Engineer: A histidine on one helix sits in the middle of this site on a putative pterin-4-alpha-carbinolamine dehydratase from Ulvibacterium. The target sequence is MEKLSERTITERLEKFERWQYKDGAIEANFTFKDFREAFSMMTHIAFECEAHNHHPDWTNVYNSLKIRLNTHDAGGVTEKDFQLAHSIEEIIL

The starting nanobody, numbered sequentially rather than by an antibody scheme, is QVQLQESGGGLVQAGGSLRLSCAASGSILFITRWDWDRQAPGKQRELVATINVLGHTKYADSVKGRFTISRDNAKNTVYLQMNSLKPEDTAVYYCNARIFLPGLKAGNYWGQGTQVTVSS

Analyst: That histidine is the target's H44. All structures and binding changes here are computed, not measured. Substituted positions belong to the binder, and the residues they touch belong to the target.

Engineer: The first round changes T to S at position 50, L to I at 104 and A to E at 106. The originals touch L93, F47 and, faintly, A51.

Analyst: Computed binding goes down sharply, leaving no reliable pose. Added charge near a nonpolar patch may contribute, but the substitutions can't be separated.

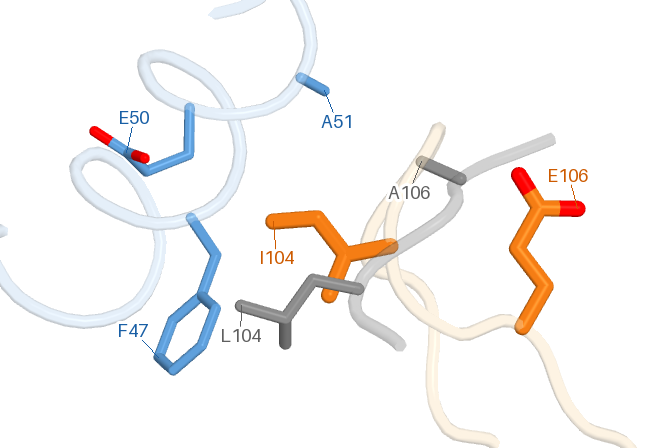
Positions 104 (L to I) and 106 (A to E) near F47 and A51, with old side chains gray, new ones orange and target residues blue. These views use one predicted model apiece and draw its polar contacts as dashes; the discussion ignores those that don't recur across predictions.

Engineer: What about R to N at 33, V to L at 53 and L to V at 54? R33 hydrogen-bonds to E90's backbone, V53 meets H44, and L54 rests on F32, E37 and M41.

Analyst: This is predicted to be severely damaging, with no dependable placement. Asparagine may be too short to reach E90.

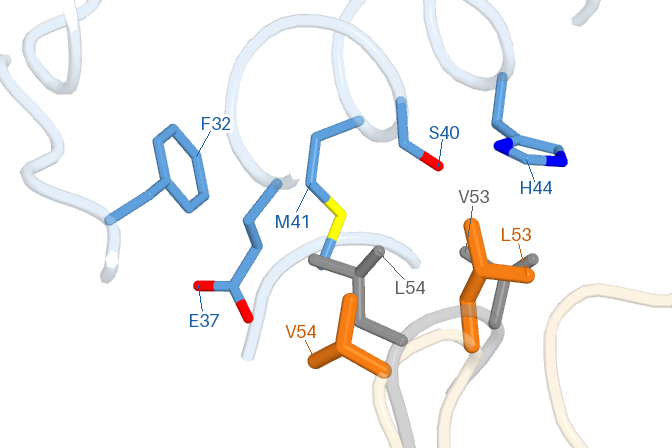
V to L at 53 and L to V at 54, near F32, M41 and H44.

Engineer: And R to E at 98 alone? The arginine forms a salt bridge with E48.

Analyst: It is predicted to be strongly deleterious, and the pose becomes uncertain. Charge reversal probably turns attraction into repulsion.

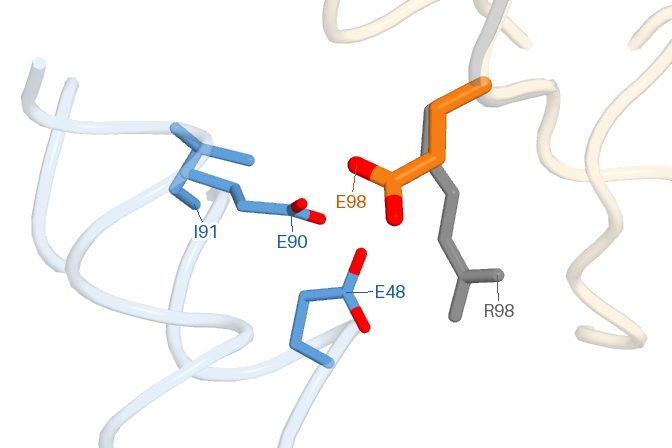
R to E at 98 near E48, overlaid on the earlier pose.

Engineer: Take F to Y at 30, T to D at 32 and R to L at 98. F30 touches H44 and F47, T32 touches H44, and R98 pairs with E48.

Analyst: Computed binding falls steeply, without a trustworthy pose. Removing a positive charge and adding a negative one plausibly suits this acidic surface poorly.

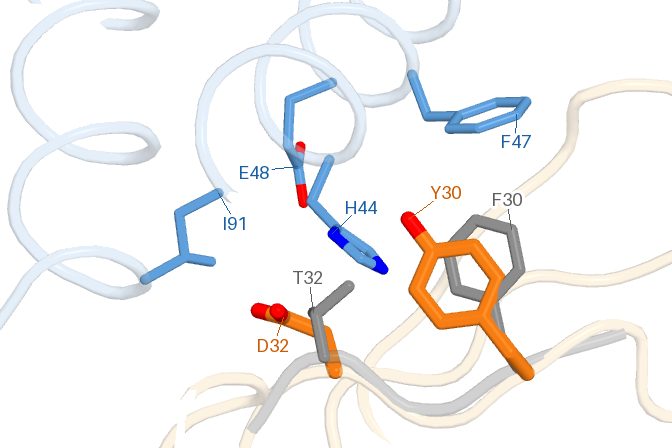
F to Y at 30 and T to D at 32 near H44 and F47, on the earlier pose.

Engineer: Now V to L at 53, L to M at 54 and R to L at 98, replacing residues against H44, the F32 patch and E48.

Analyst: That is predicted to be damaging, so the start remains the incumbent. The binder shifts: L53 meets E37 and M41, M54 reaches I92, and L98 lands on H44. Losing the salt bridge and binder F30's original contacts may explain it.

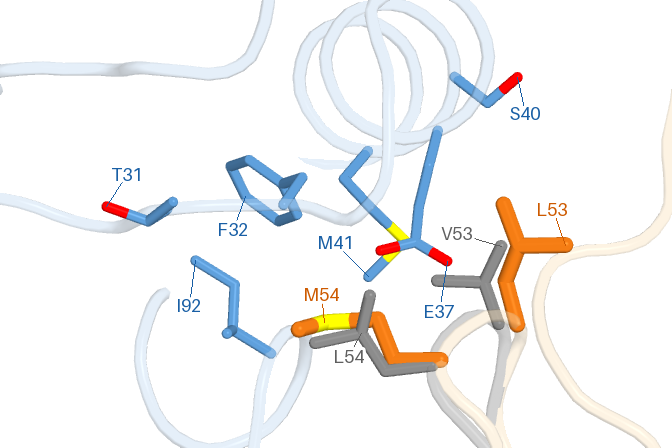
V to L at 53 and L to M at 54 near E37, M41 and I92, on the new pose.

Engineer: How about V to P at 53, K to R at 58 and A to P at 106? These touch H44, L93 and, marginally, A51.

Analyst: The combination is predicted to be beneficial and becomes the incumbent. P53 contacts H44 and I91, P106 settles against A51, and R58 hydrogen-bonds to L93's backbone despite the target's positive R18 nearby. The prolines may also stiffen their loops, though no substitution earns individual credit.

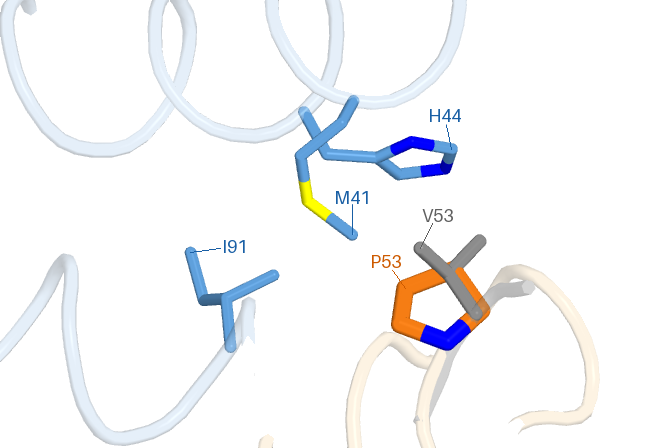
V to P at 53 beside M41, H44 and I91.

Engineer: On that design, consider F to I at 30, F to D at 100 and P to N at 106. Both phenylalanines touch F47, F100 also touches E48, and P106 meets A51.

Analyst: Computed binding drops heavily, and no convincing pose emerges. An aspartate beside E48 and a hydrophobic ring is a likely liability.

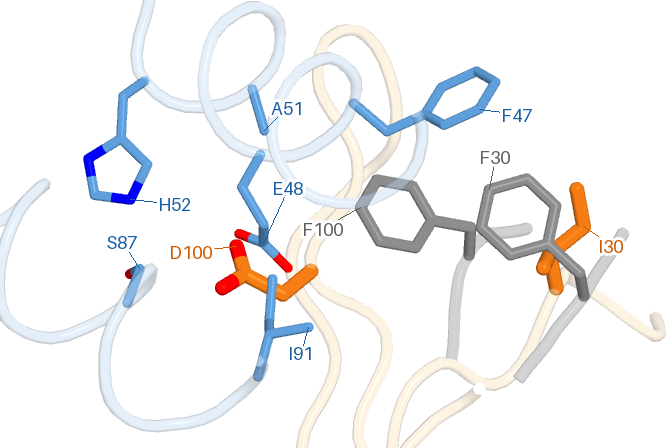
F to I at 30 and F to D at 100 near F47 and E48, on the earlier pose.

Engineer: What of F to L at 100 alone, replacing the ring against F47 and E48?

Analyst: Computed binding goes up, making this the incumbent. L100 keeps only F47, and the binder's H56 loses a hydrogen bond to E37. However, binder residues F30 and T32 regain contact with H44, T32 with a hydrogen bond. The smaller hydrophobe probably lets them sit closer.

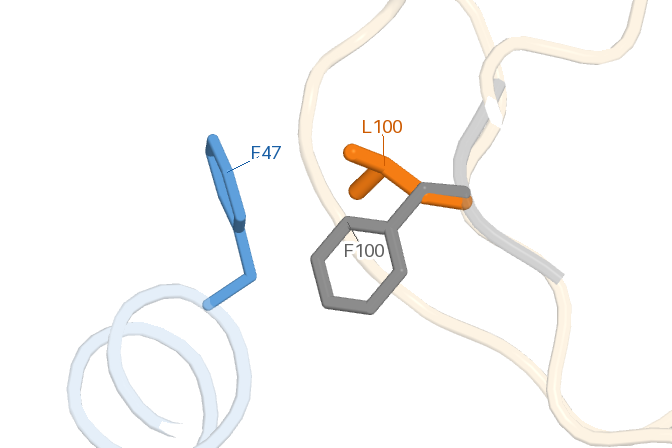
F to L at 100 beside F47, on the new pose.

Engineer: Then R to Y at 33? The arginine now has both a salt bridge and a backbone hydrogen bond with E90.

Analyst: The substitution is predicted to be highly deleterious, with no credible pose. Tyrosine lacks the charge and flexible reach that E90 apparently favors.

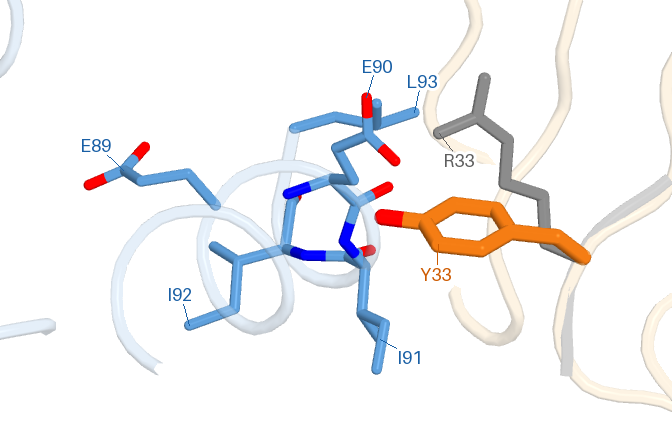
R to Y at 33 near E90, on the earlier pose.

Engineer: Another round has T to S at 32, L to I at 54 and H to R at 56. T32 touches H44 and I91, L54 covers F32, E37 and M41, and H56 grazes I92 and L93.

Analyst: These are predicted to be advantageous, and all carry forward. S32 and I54 preserve their contacts. R56, though near the target's R18, hydrogen-bonds to the backbones of T31 and I92 and lies against F32 and L93. Its reach is a plausible, unisolated explanation.

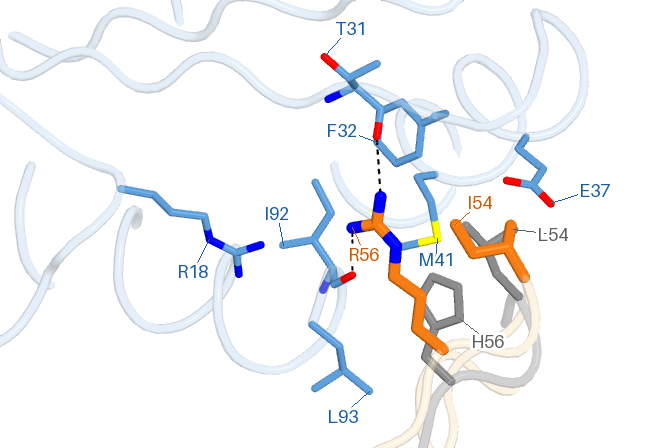
L to I at 54 and H to R at 56 near T31, F32 and I92.

Engineer: Suppose R to K at 33, I to V at 51 and R to H at 56. R33 engages E90, I51 skims L93, and R56 holds T31 and I92.

Analyst: Computed binding goes down. K33 keeps the salt bridge, but both former arginine positions lose their backbone hydrogen bonds, while V51 stays peripheral. Charge alone seems insufficient.

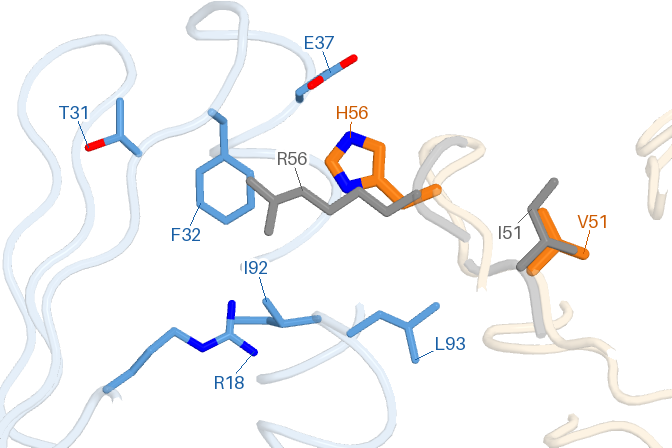
I to V at 51 and R to H at 56 near T31, I92 and L93.

Engineer: And F to T at 30, S to T at 32 and P to M at 106? F30 spans H44 and F47, S32 bonds to H44, and P106 now touches F47 and E48.

Analyst: The set is predicted to be deleterious. T32 keeps its bond and M106 meets F47 and A51, but T30 no longer reaches F47. That lost ring contact may be the cost.

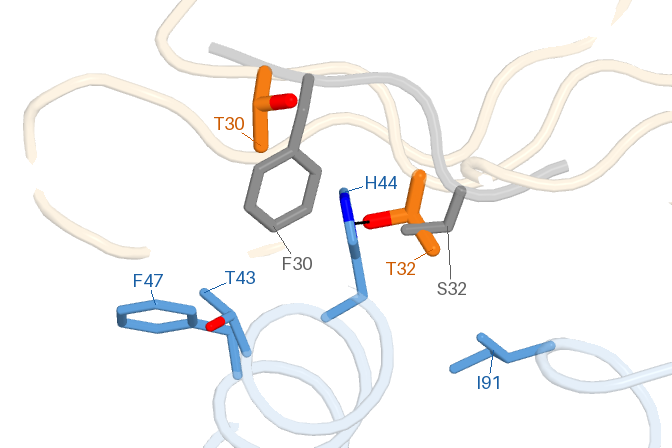
F to T at 30 and S to T at 32 near H44, F47 and I91.

Engineer: What does F to Y at 30 do alone, against H44 and F47?

Analyst: It is predicted to be very damaging. Y30 touches the same residues, so its contacts don't explain this. Perhaps the hydroxyl is costly to bury.

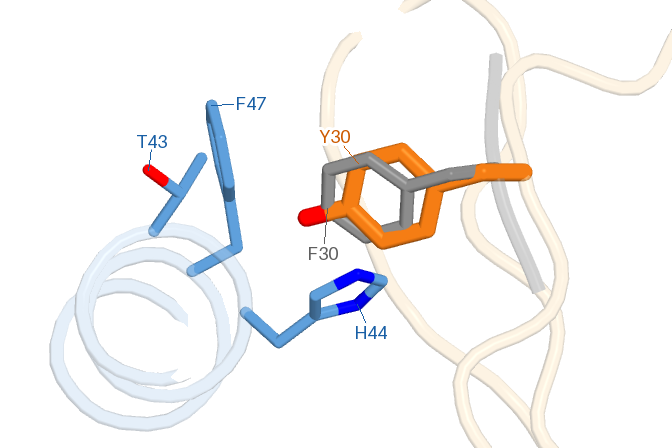
F to Y at 30 beside T43, H44 and F47.

Engineer: Consider I to Y at 51, N to Y at 52 and P to M at 106. I51 brushes L93, N52 hydrogen-bonds to the backbones of I91 and I92, and P106 meets F47 and E48.

Analyst: Computed binding goes down substantially. The pose shifts: Y52 bonds to E90 instead, Y51 has no stable contact, M106 keeps F47, and binder residues F30 and S32 leave H44. A ring probably cannot fit where asparagine does.

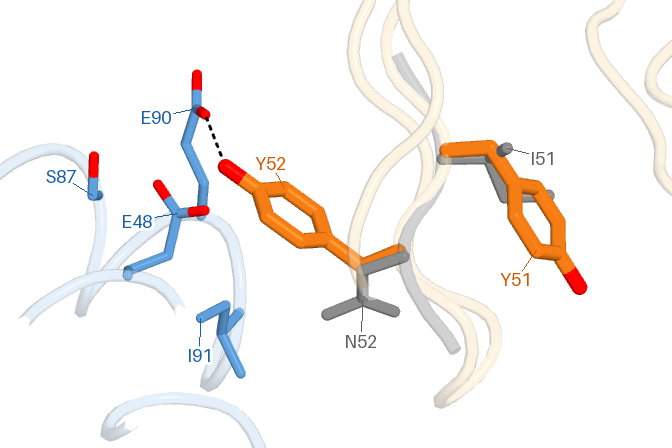
I to Y at 51 and N to Y at 52 near E90 and I91, on the new pose.

Engineer: What about F to Y at 30, S to Y at 32 and R to W at 56? F30 and S32 contact H44, and R56 bonds to T31 and I92.

Analyst: This is predicted to be severely deleterious, with no reliable placement. Y30 is already unfavorable alone, and the other rings may add crowding.

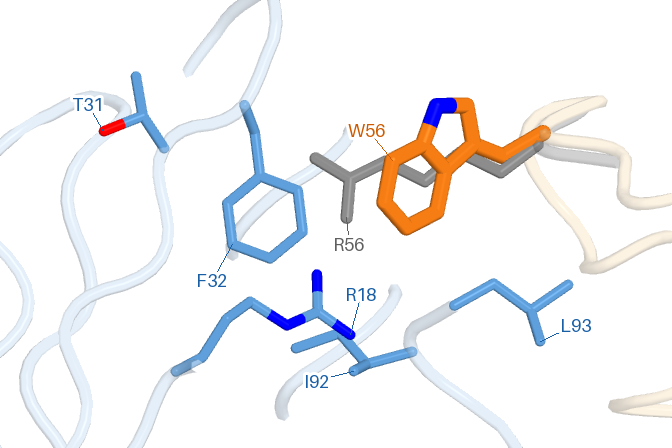
R to W at 56 near T31, F32 and I92, on the earlier pose.

Engineer: And F to N at 30, N to F at 52 and R to E at 56? F30 covers H44 and F47, while N52 and R56 bond to the backbone around I92.

Analyst: Computed binding plunges, and the pose is unresolved. Neither F52 nor E56 has a side chain that can donate those hydrogen bonds, a likely contributor.

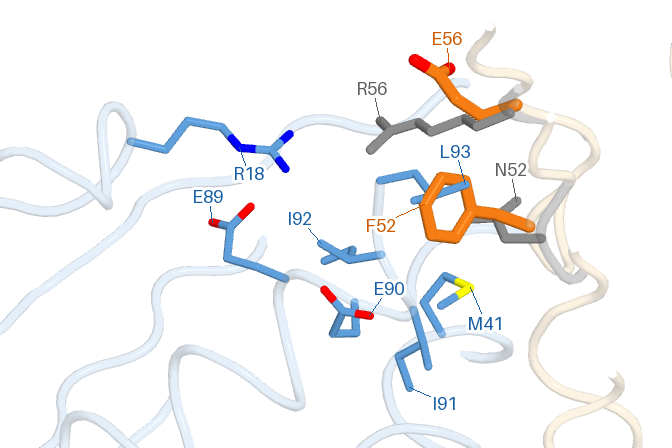
N to F at 52 and R to E at 56 near I91, I92 and L93, on the earlier pose.

Engineer: Which design comes out best?

Analyst: The incumbent from round ten, with a confidently modelled interface and far better predicted binding than the start. It carries S32, P53, I54, R56, R58, L100 and P106: QVQLQESGGGLVQAGGSLRLSCAASGSILFISRWDWDRQAPGKQRELVATINPIGRTRYADSVKGRFTISRDNAKNTVYLQMNSLKPEDTAVYYCNARILLPGLKPGNYWGQGTQVTVSS

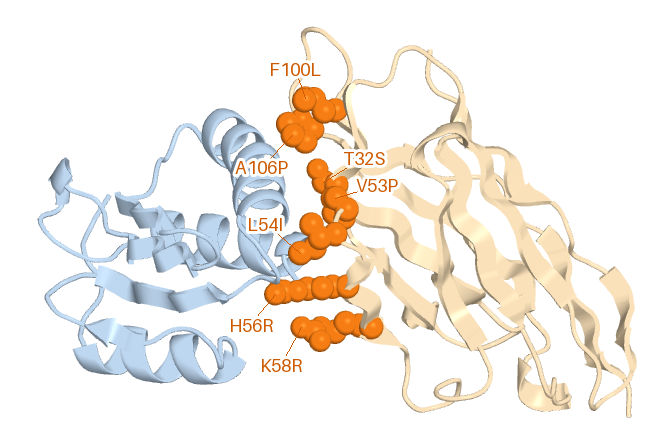
The final complex, with target pale blue, binder pale orange and changed side chains as orange spheres.

Engineer: So what does this target want?

Analyst: Around the target's H44 and F47, the predictions favor phenylalanine at binder position 30, a small hydroxyl side chain at 32 and leucine at 100. Arginines at 33 and 98 suit the acids E90 and E48. The target's C-terminal backbone favors hydrogen-bond donors, namely N52, R56 and R58, although the evidence there comes from combined substitutions. The same caveat applies to compact nonpolar residues at 53, 54 and 106. The predictions argue against tyrosine at 30 or 33, acids facing E48, and bulky rings in place of the small polar residues at 32 and 52.